# Side-chain requirements of an antibody Fv against UPF0235 protein A3G31_00635

The site on the bacterial UPF0235 protein A3G31_00635 poses a problem of mixed chemistry. Its strands place leucine and valine beside lysine, arginine and glutamate, while the adjoining loops expose polar backbone. A binder has to cover the nonpolar surface and also accommodate the charges around it. All structures and binding changes described here are computed predictions, not laboratory measurements.

Target sequence: MQKTLLKIKVTPRSSKNEVKELSDGVLRIRLTSPPTEGKANEHLVKFLAEIFNIKKSDIRIVSGFKSREKLVEISAKSIQIPTIKKV

Starting antibody Fv: VH: EVKLVESGPELKKPGETVKISCKASGFNFTKSYINWVKQAPGKGLKWMGWINLGTGKPTYADDFKGRFAFSLETSASTAYLQINNLKNEDTATYFCAREERYKYEADYWGQGTTLTVSS VL: DIVMTQAPATLSVTPGDRVSLSCRASQSEKPAIYWYQQKSHESPRLLLKYDGSRASGIPSRFSGSGSGSDFTLTINSVEPEDVGMYYCQNVFGKPHTFGGGTKLEIK

Predicted starting complex, target first:
């Protein structure tokens, strides 16, 4: 199975959960959770599972466990990055 | 079937401008990045940056912010590297390399364009 | 800035030898390391991906391993066609920096 590798910058304590692809291919993900290491990672995995419509077991943090910058592996057939429109 | 064909060798003088092309075929152009990589004679590989082929937005390594510009012509499936105000140290082979989104791997490379800058 | 240190600079071997090429990243975060081969007068070719797996068409004698900031490319039984330069590249954390390379040559 082909794997997808996502570079993610997490911004905790945001007003809402959202995702936006930056021009350098990095995903900025805003989360409402506090920056507590273990809970932020659990929330990130849950959010990714929701937005990509995949199982949490398809998602593995490869690097950046203690960092707001993370490398995340997706073991799923395909994923589609949501586009967020701002008004 | 993926192919990257670069433009031919260039001989230039200091102060001139060069524009190197990288014509792509055999893949979905807009879902990829083109990386540019410099290799001076007898030296290793130096990553210059990339351009997002879907948006046209370039990203430059710190040492290549200035005289270097990445651009694209989507209708021709072609990426460009322009170097302004050429210096002798710009003498090198310049490679373009494809990277699919979210793979972070340069899986197909052009044949390289040799640039010689001398007075 | 991140420094990618490759060792040794030159490795002279006999066909059939098992060899190991080292790549170390200076950053504190675990790197994601890709390996490339460049034969004389050729373009680079992708060998190994971040998880140590081989790119398409790469012979099984090539394998990758690593932990922390230290990574190794192993060629189980060197063949004459393996002569060339080997580069590692980190793609996580700081910019996509290449190491200085290791030259593999036959005695």

Numbering is sequential along each chain and follows no antibody scheme. Binder residues are labelled heavy or light, and unlabelled residues belong to the target. Each design is made from the running best, initially the starting Fv, and compared with it.

## 1. Light Y50D

Light Y50, in CDR-L2, rests against L5 and hydrogen-bonds to E73. When introduced into this binder, light Y50D is predicted to impair binding severely. No reliable pose emerges, but aspartate plausibly both uncovers L5 and repels E73, which already has light D51 nearby.

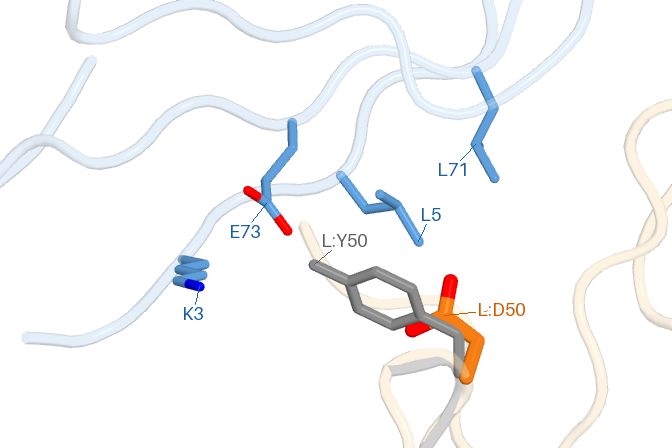
Light Y50D overlaid on the earlier pose near K3, L5, L71 and E73, with the old side chain gray, the new one orange and target residues blue. Here and below, any dashes link polar atoms that lie close in one sampled model; the text counts only contacts that most of the models share.

## 2. Heavy Y102A

Heavy Y102, in CDR-H3, contacts T4, L6 and I81, hydrogen-bonds to E21 and pairs backbone to backbone with L5. Under heavy Y102A, predicted affinity moves downward. Alanine keeps only the backbone pairing, and heavy R101 loses its salt bridge to E21. New contacts elsewhere, including a bridge from heavy K57 to D24, apparently cannot replace the ring's packing.

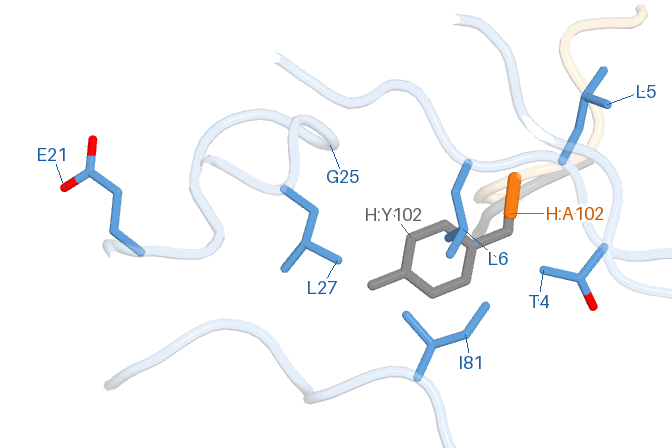
Heavy Y102A with T4, L5, L6, E21 and I81.

## 3. Light P31Y

Light P31, in CDR-L1, only grazes S63. For the light P31Y variant, the computed result is parity with the running best, and the substitution is not kept. The backbones of light Y31 and light G93 gain hydrogen bonds to S63 and K7 respectively, while light E29 loses its bond to G64. These changes may offset one another.

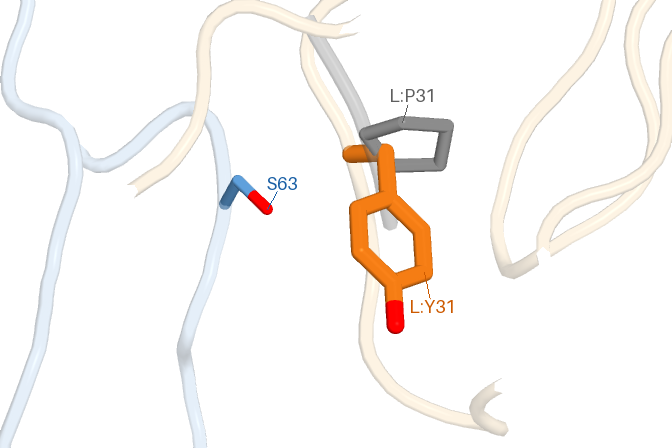
Light P31Y beside S63.

## 4. Light Y50R

Arginine replaces the CDR-L2 tyrosine that covers L5 and bonds to E73. The light Y50R variant shows poorer predicted binding. Arginine lies against L5 and V62 and forms a salt bridge with E73, but it also approaches the positively charged R60. That repulsion, or the loss of the flat ring, may outweigh the new ion pair.

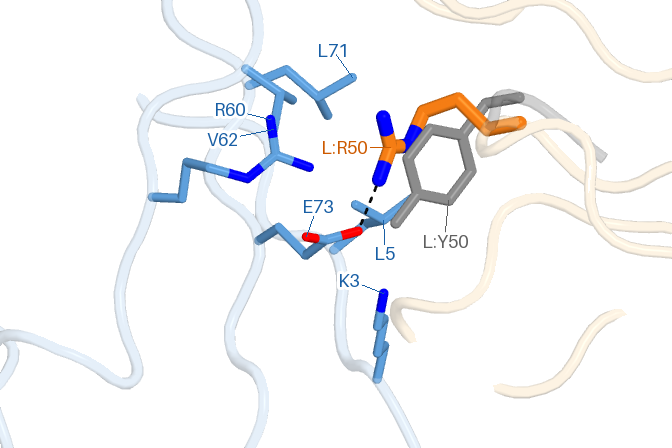
Light Y50R with L5, R60, V62 and E73.

## 5. Heavy Y104D

Heavy Y104, in CDR-H3, lies across L5 and K7 and hydrogen-bonds to the G25 backbone. Against the running best, heavy Y104D is expected to lose on binding by a wide margin. The complex is too uncertain for contacts to be assigned. A short, charged side chain is probably a poor cover for L5 and the aliphatic stem of K7.

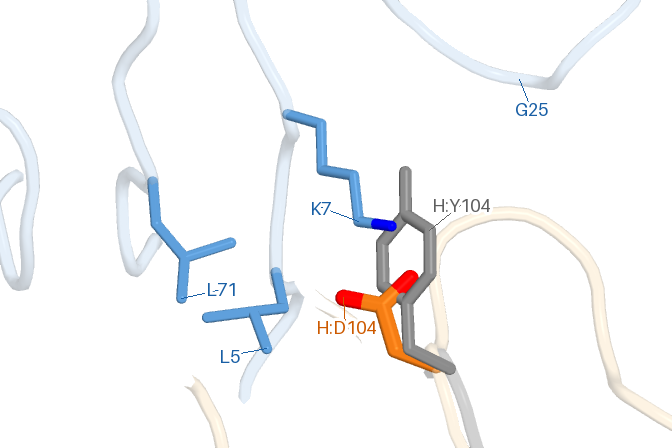
Heavy Y104D overlaid on the earlier pose, with L5, K7, G25 and L71.

## 6. Heavy Y104F and light F92K

Heavy Y104F removes the hydroxyl from the tyrosine bonded to G25. Light F92K replaces a CDR-L3 ring that spans S63, G64, E69, K70 and L71. The variant is modelled as a worse binder than the running best. Heavy F104 retains L5 and K7 but loses the G25 bond, and light K92 packs against only S63 and L71 while bonding to the E69 backbone. Either the missing bond or the reduced packing could be responsible.

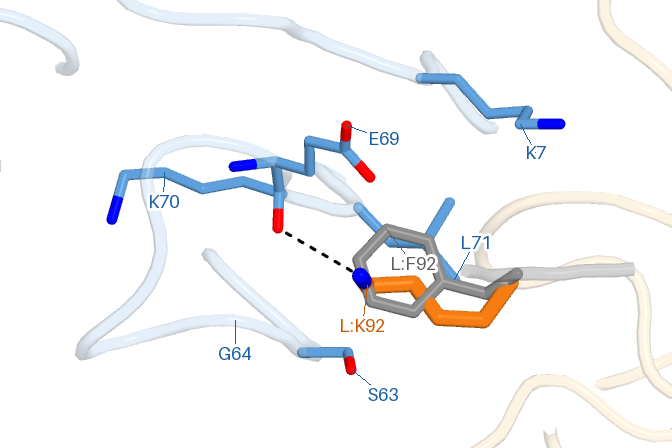
Light F92K with S63, G64, E69, K70 and L71.

## 7. Light Y50F and light V91L

Light Y50F removes the hydroxyl directed at E73, and light V91L enlarges a CDR-L3 residue whose backbone bonds to K7. Introduced together, they are predicted to impair binding severely. No dependable pose is obtained, so a lost hydrogen bond cannot be distinguished from crowding by leucine.

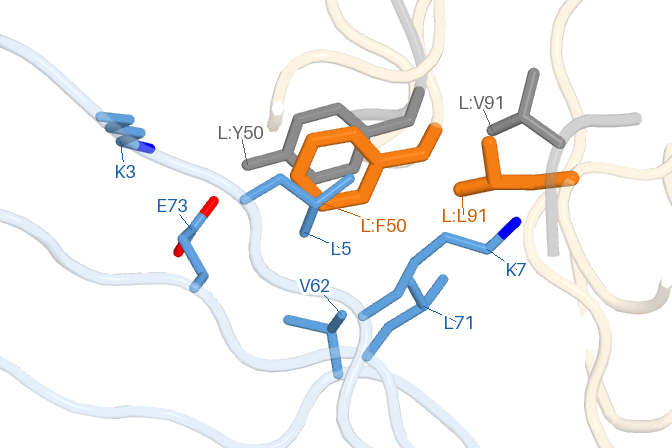
Light Y50F and light V91L with L5, K7, V62, L71 and E73.

## 8. Heavy Y102R and light F92I

Heavy Y102R replaces the ring on T4, L6 and I81, and light F92I replaces the ring over S63, G64 and E69 to L71. Under this pair, computed affinity moves downward. Heavy R102 forms a salt bridge with E21 and bonds to the G25 backbone but gives up I81. Light I92 retains only S63 and L71. Packing shrinks at both positions, and either may account for the decline.

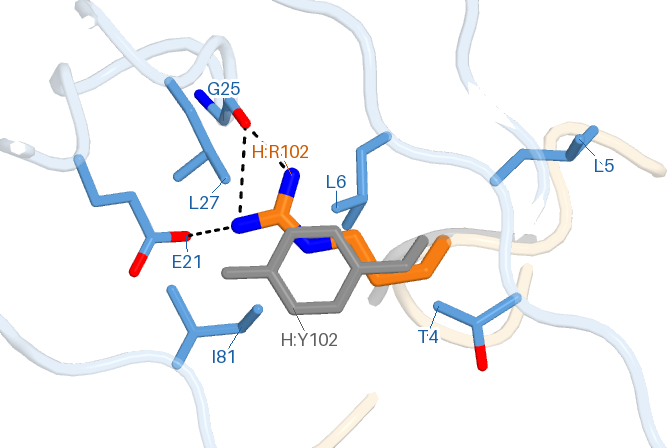
Heavy Y102R with T4, L6, E21, G25 and I81.

## 9. Heavy R101L

Heavy R101, in CDR-H3, forms a salt bridge with E21. For the heavy R101L variant, the predicted result is a gain in binding, and it becomes the running best.

Leucine makes no persistent target contact, and heavy Y102 also releases E21. Heavy Y104 shifts from K7 to L71, light Y50 gains V62, and light V91 loses its bond to K7. The benefit therefore seems indirect: without the arginine, the aromatic residues may settle more fully onto the nonpolar strand surface.

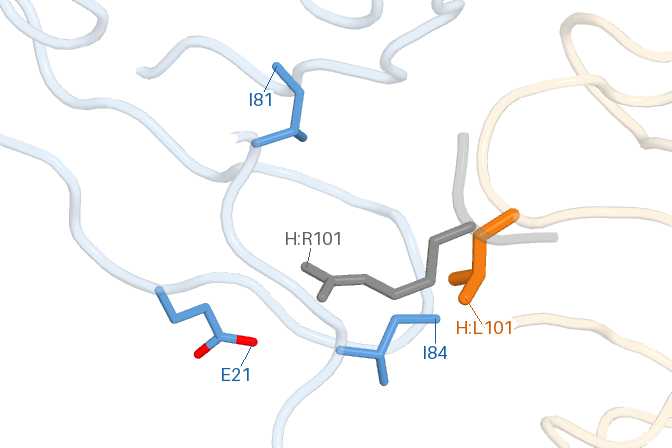
Heavy R101L with E21, I81 and I84.

## 10. Heavy L101M and light E29D

Heavy L101M changes the newly placed leucine, which has no stable partner. Light E29D shortens a CDR-L1 residue that now only brushes G64, K66 and S67. The variant shows better predicted binding, and both substitutions are carried forward. Heavy M101 lightly touches G25, while light D29 packs against G64. A closer fit to that loop may help, but neither substitution is tested alone.

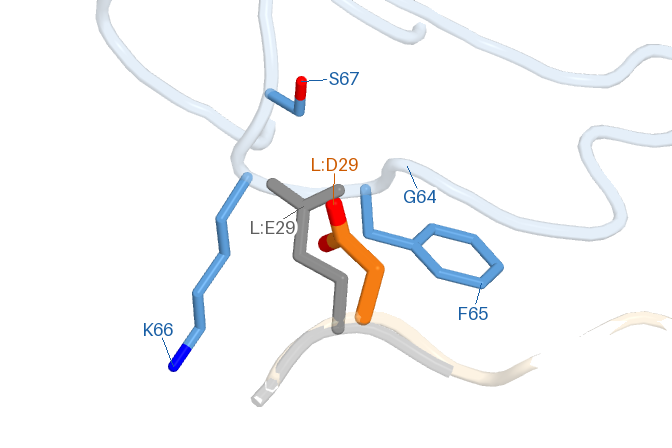
Light E29D with G64, F65, K66 and S67.

## 11. Heavy Y33L and heavy Y104F

In the running best, heavy Y33 of CDR-H1 hydrogen-bonds to the side chain and backbone of D24, and heavy Y104 covers L5 and L71. Heavy Y33L with heavy Y104F is expected to lose on binding. Heavy L33 disengages and heavy N52 also loses D24, whereas heavy F104 trades L71 for K7. The cost could arise at either site.

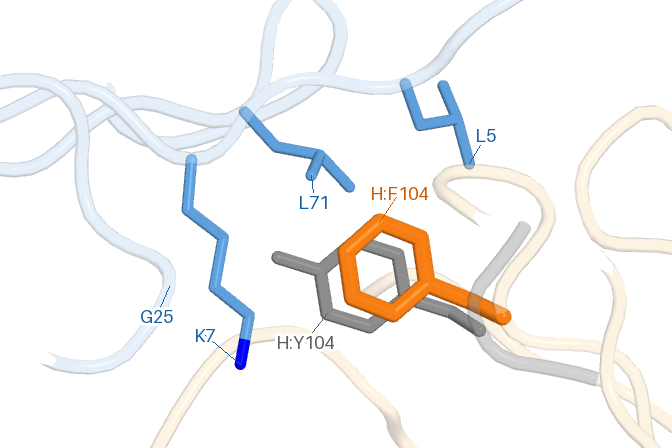
Heavy Y104F with L5, K7, G25 and L71.

## 12. Heavy Y102F

Heavy Y102 now sits among T4, L6, G25 and I81, still paired with the L5 backbone. The heavy Y102F variant is modelled as a worse binder than the running best. The ring exchanges G25 for L22, heavy Y33 loses its bond to the D24 backbone, and heavy Y104 leaves L71. Although the hydroxyl has no steady hydrogen bond to the target, it may help position the ring and its neighbors.

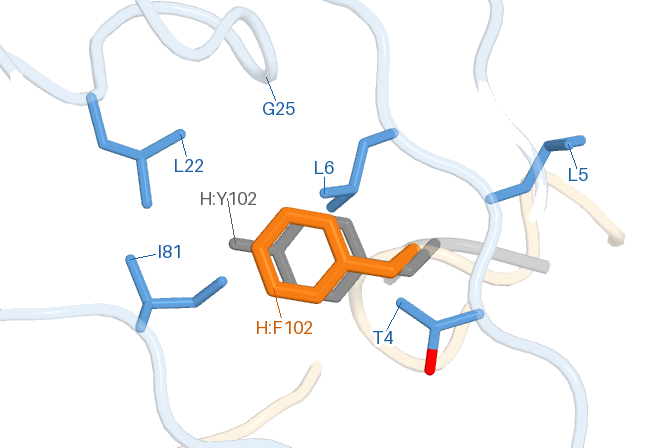
Heavy Y102F with T4, L6, L22, G25 and I81.

## 13. Heavy Y102F and light H96Y

Heavy Y102F, on the T4 and L6 patch, is combined with light H96Y, at a CDR-L3 position that no longer holds its initial bond to K7. When introduced into this binder, the pair impairs predicted binding. Heavy F102 adds L22 while keeping G25, heavy Y104 bonds to the K7 backbone, and light Y96 finds no lasting partner. The contacts do not explain the loss, although it agrees with design 12.

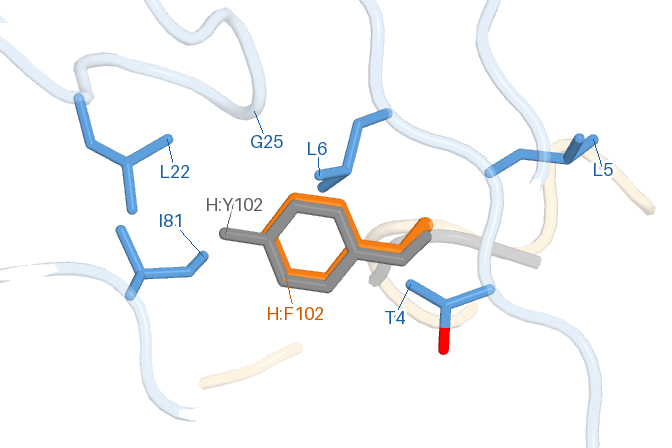
Heavy Y102F among T4, L5, L6, L22, G25 and I81.

## 14. Heavy K31N

Heavy K31, in CDR-H1, has no consistent contact with the target. Under heavy K31N, predicted affinity does not move appreciably, and lysine is retained. Asparagine is likewise unengaged, although heavy M101 gains contact with D24. The position probably lies outside the working interface.

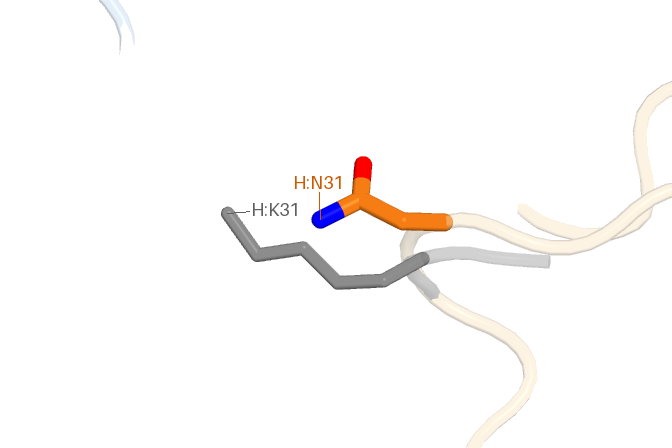
Heavy K31N, with no target residue near enough to be drawn.

## 15. Heavy Y33L and heavy Y102F

Heavy Y33L removes the tyrosine bonded to D24, and heavy Y102F alters the ring on T4, L6, G25 and I81. The computed result is a loss in binding relative to the running best. Heavy K57 and heavy T59 take over D24 from heavy Y33 and heavy N52, while heavy F102 trades G25 for L22. Heavy Y104 loses L71 and light Y50 loses V62, which may contribute. Because heavy Y102F is unfavorable alone, the effect of heavy Y33L remains unresolved.

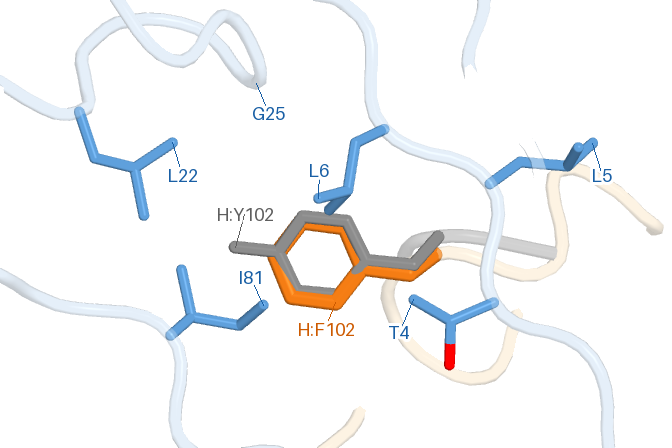
Heavy Y102F near T4, L6, L22, G25 and I81.

## 16. Light P31F

Light P31 still makes only marginal contact with S63. Against the running best, light P31F is expected to tie on binding, and it is not kept. Phenylalanine packs against S63 and bonds to it through the backbone, and light D29 pairs with the G64 backbone. Meanwhile, D24 exchanges its bonds to heavy Y33 and heavy N52 for a salt bridge with heavy K57. Gains and losses may again balance.

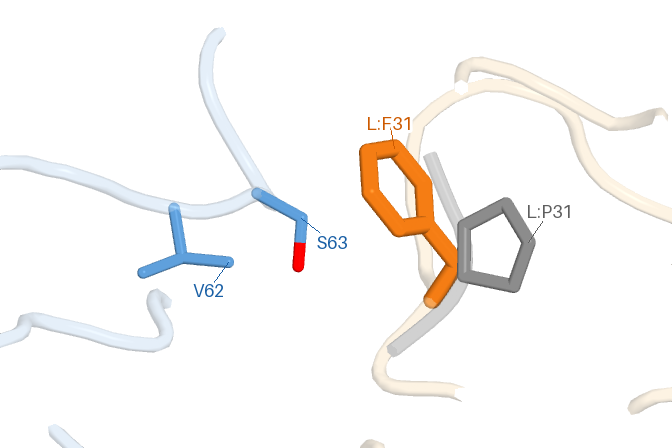
Light P31F with V62 and S63.

## 17. Heavy Y104F and light P31V

Heavy Y104F alters the ring on L5 and L71, and light P31V replaces the proline beside S63. The variant is modelled as about as good a binder as the running best, which stays in place. Heavy F104 covers L5, K7 and L71, the light V31 backbone bonds to S63, and light D29 bonds to the backbones of G64, F65 and K66. Either the hydroxyl is dispensable here or the CDR-L1 bonds compensate for it.

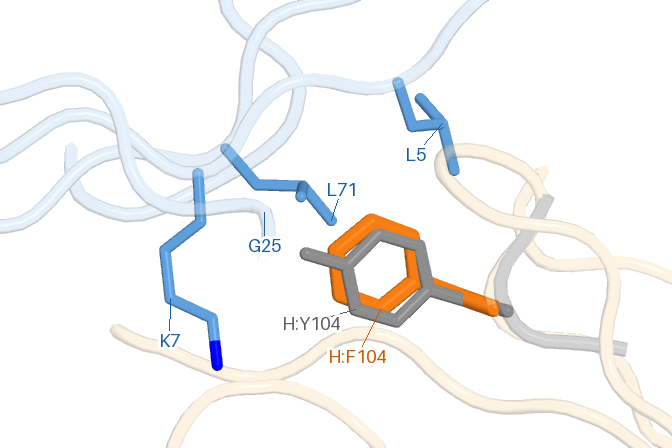
Heavy Y104F beside L5, K7, G25 and L71.

## 18. Heavy Y102F and light P31V

Heavy Y102F, at the ring on T4, L6, G25 and I81, is paired with light P31V beside S63. Introduced together, they have essentially no effect on predicted binding, and neither is kept. Heavy F102 retains the tyrosine's contacts and adds L22, and the CDR-L1 bonds of design 17 reappear. Comparison with design 12 suggests that valine offsets the cost of heavy Y102F, perhaps because replacing proline frees a backbone amide and lets the loop adjust.

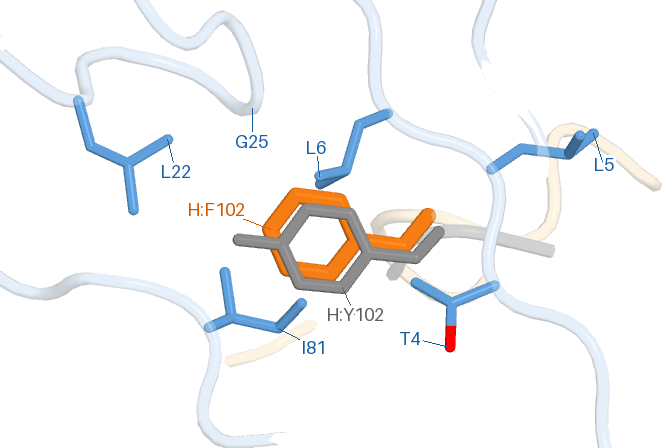
Heavy Y102F with T4, L5, L6, L22, G25 and I81.

## The resulting Fv and what the target asks of a binder

The overall best is design 10, which differs from the start by heavy R101M and light E29D. It is predicted to bind better than the starting Fv, with moderate confidence in the modelled interface.

Final sequence: VH: EVKLVESGPELKKPGETVKISCKASGFNFTKSYINWVKQAPGKGLKWMGWINLGTGKPTYADDFKGRFAFSLETSASTAYLQINNLKNEDTATYFCAREEMYKYEADYWGQGTTLTVSS VL: DIVMTQAPATLSVTPGDRVSLSCRASQSDKPAIYWYQQKSHESPRLLLKYDGSRASGIPSRFSGSGSGSDFTLTINSVEPEDVGMYYCQNVFGKPHTFGGGTKLEIK

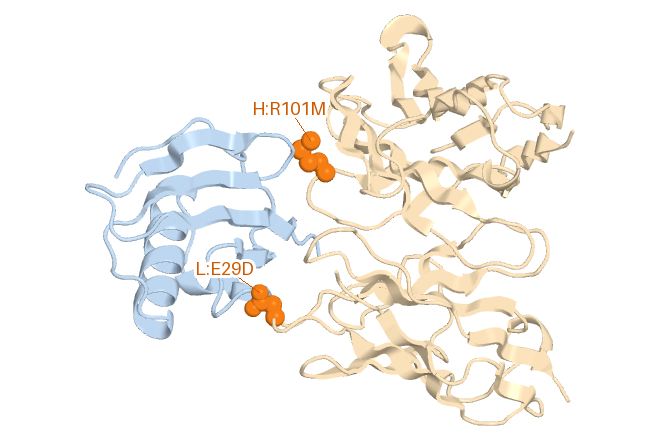
The whole final complex, with the target pale blue, the binder pale orange, and heavy M101 and light D29 as orange spheres.

The predictions favor aromatic coverage of the target's strands: heavy Y102 on T4, L6 and I81, heavy Y104 on L5 and L71, light Y50 on L5 and V62 with a hydrogen bond to E73, and light F92 across S63, G64 and E69 to L71. Tyrosine is preferred at heavy position 102 and is the safer choice at heavy position 104, since phenylalanine reaches parity at either only alongside light P31V. The case for light F92 rests on paired substitutions.

Polar contacts border this core. Heavy Y102 and heavy K103 bond to the backbones of L5 and K3, light K30 bonds to S63, and light D51 forms a salt bridge with K3. Heavy Y33 and heavy N52 hold D24, although its partners appear exchangeable. The predictions favor an uncharged, nonpolar residue over arginine at heavy position 101, with methionine best in combination with light D29. Position 31 of each chain tolerates the substitutions tried, without a net gain.

The predictions disfavor replacing the core rings with small or charged side chains, especially aspartate beside L5, and they strongly disfavor light Y50F combined with light V91L. Designs that trade a ring for a salt bridge to E21 or E73 fare worse, so at this site preserving aromatic packing appears more useful than adding ion pairs.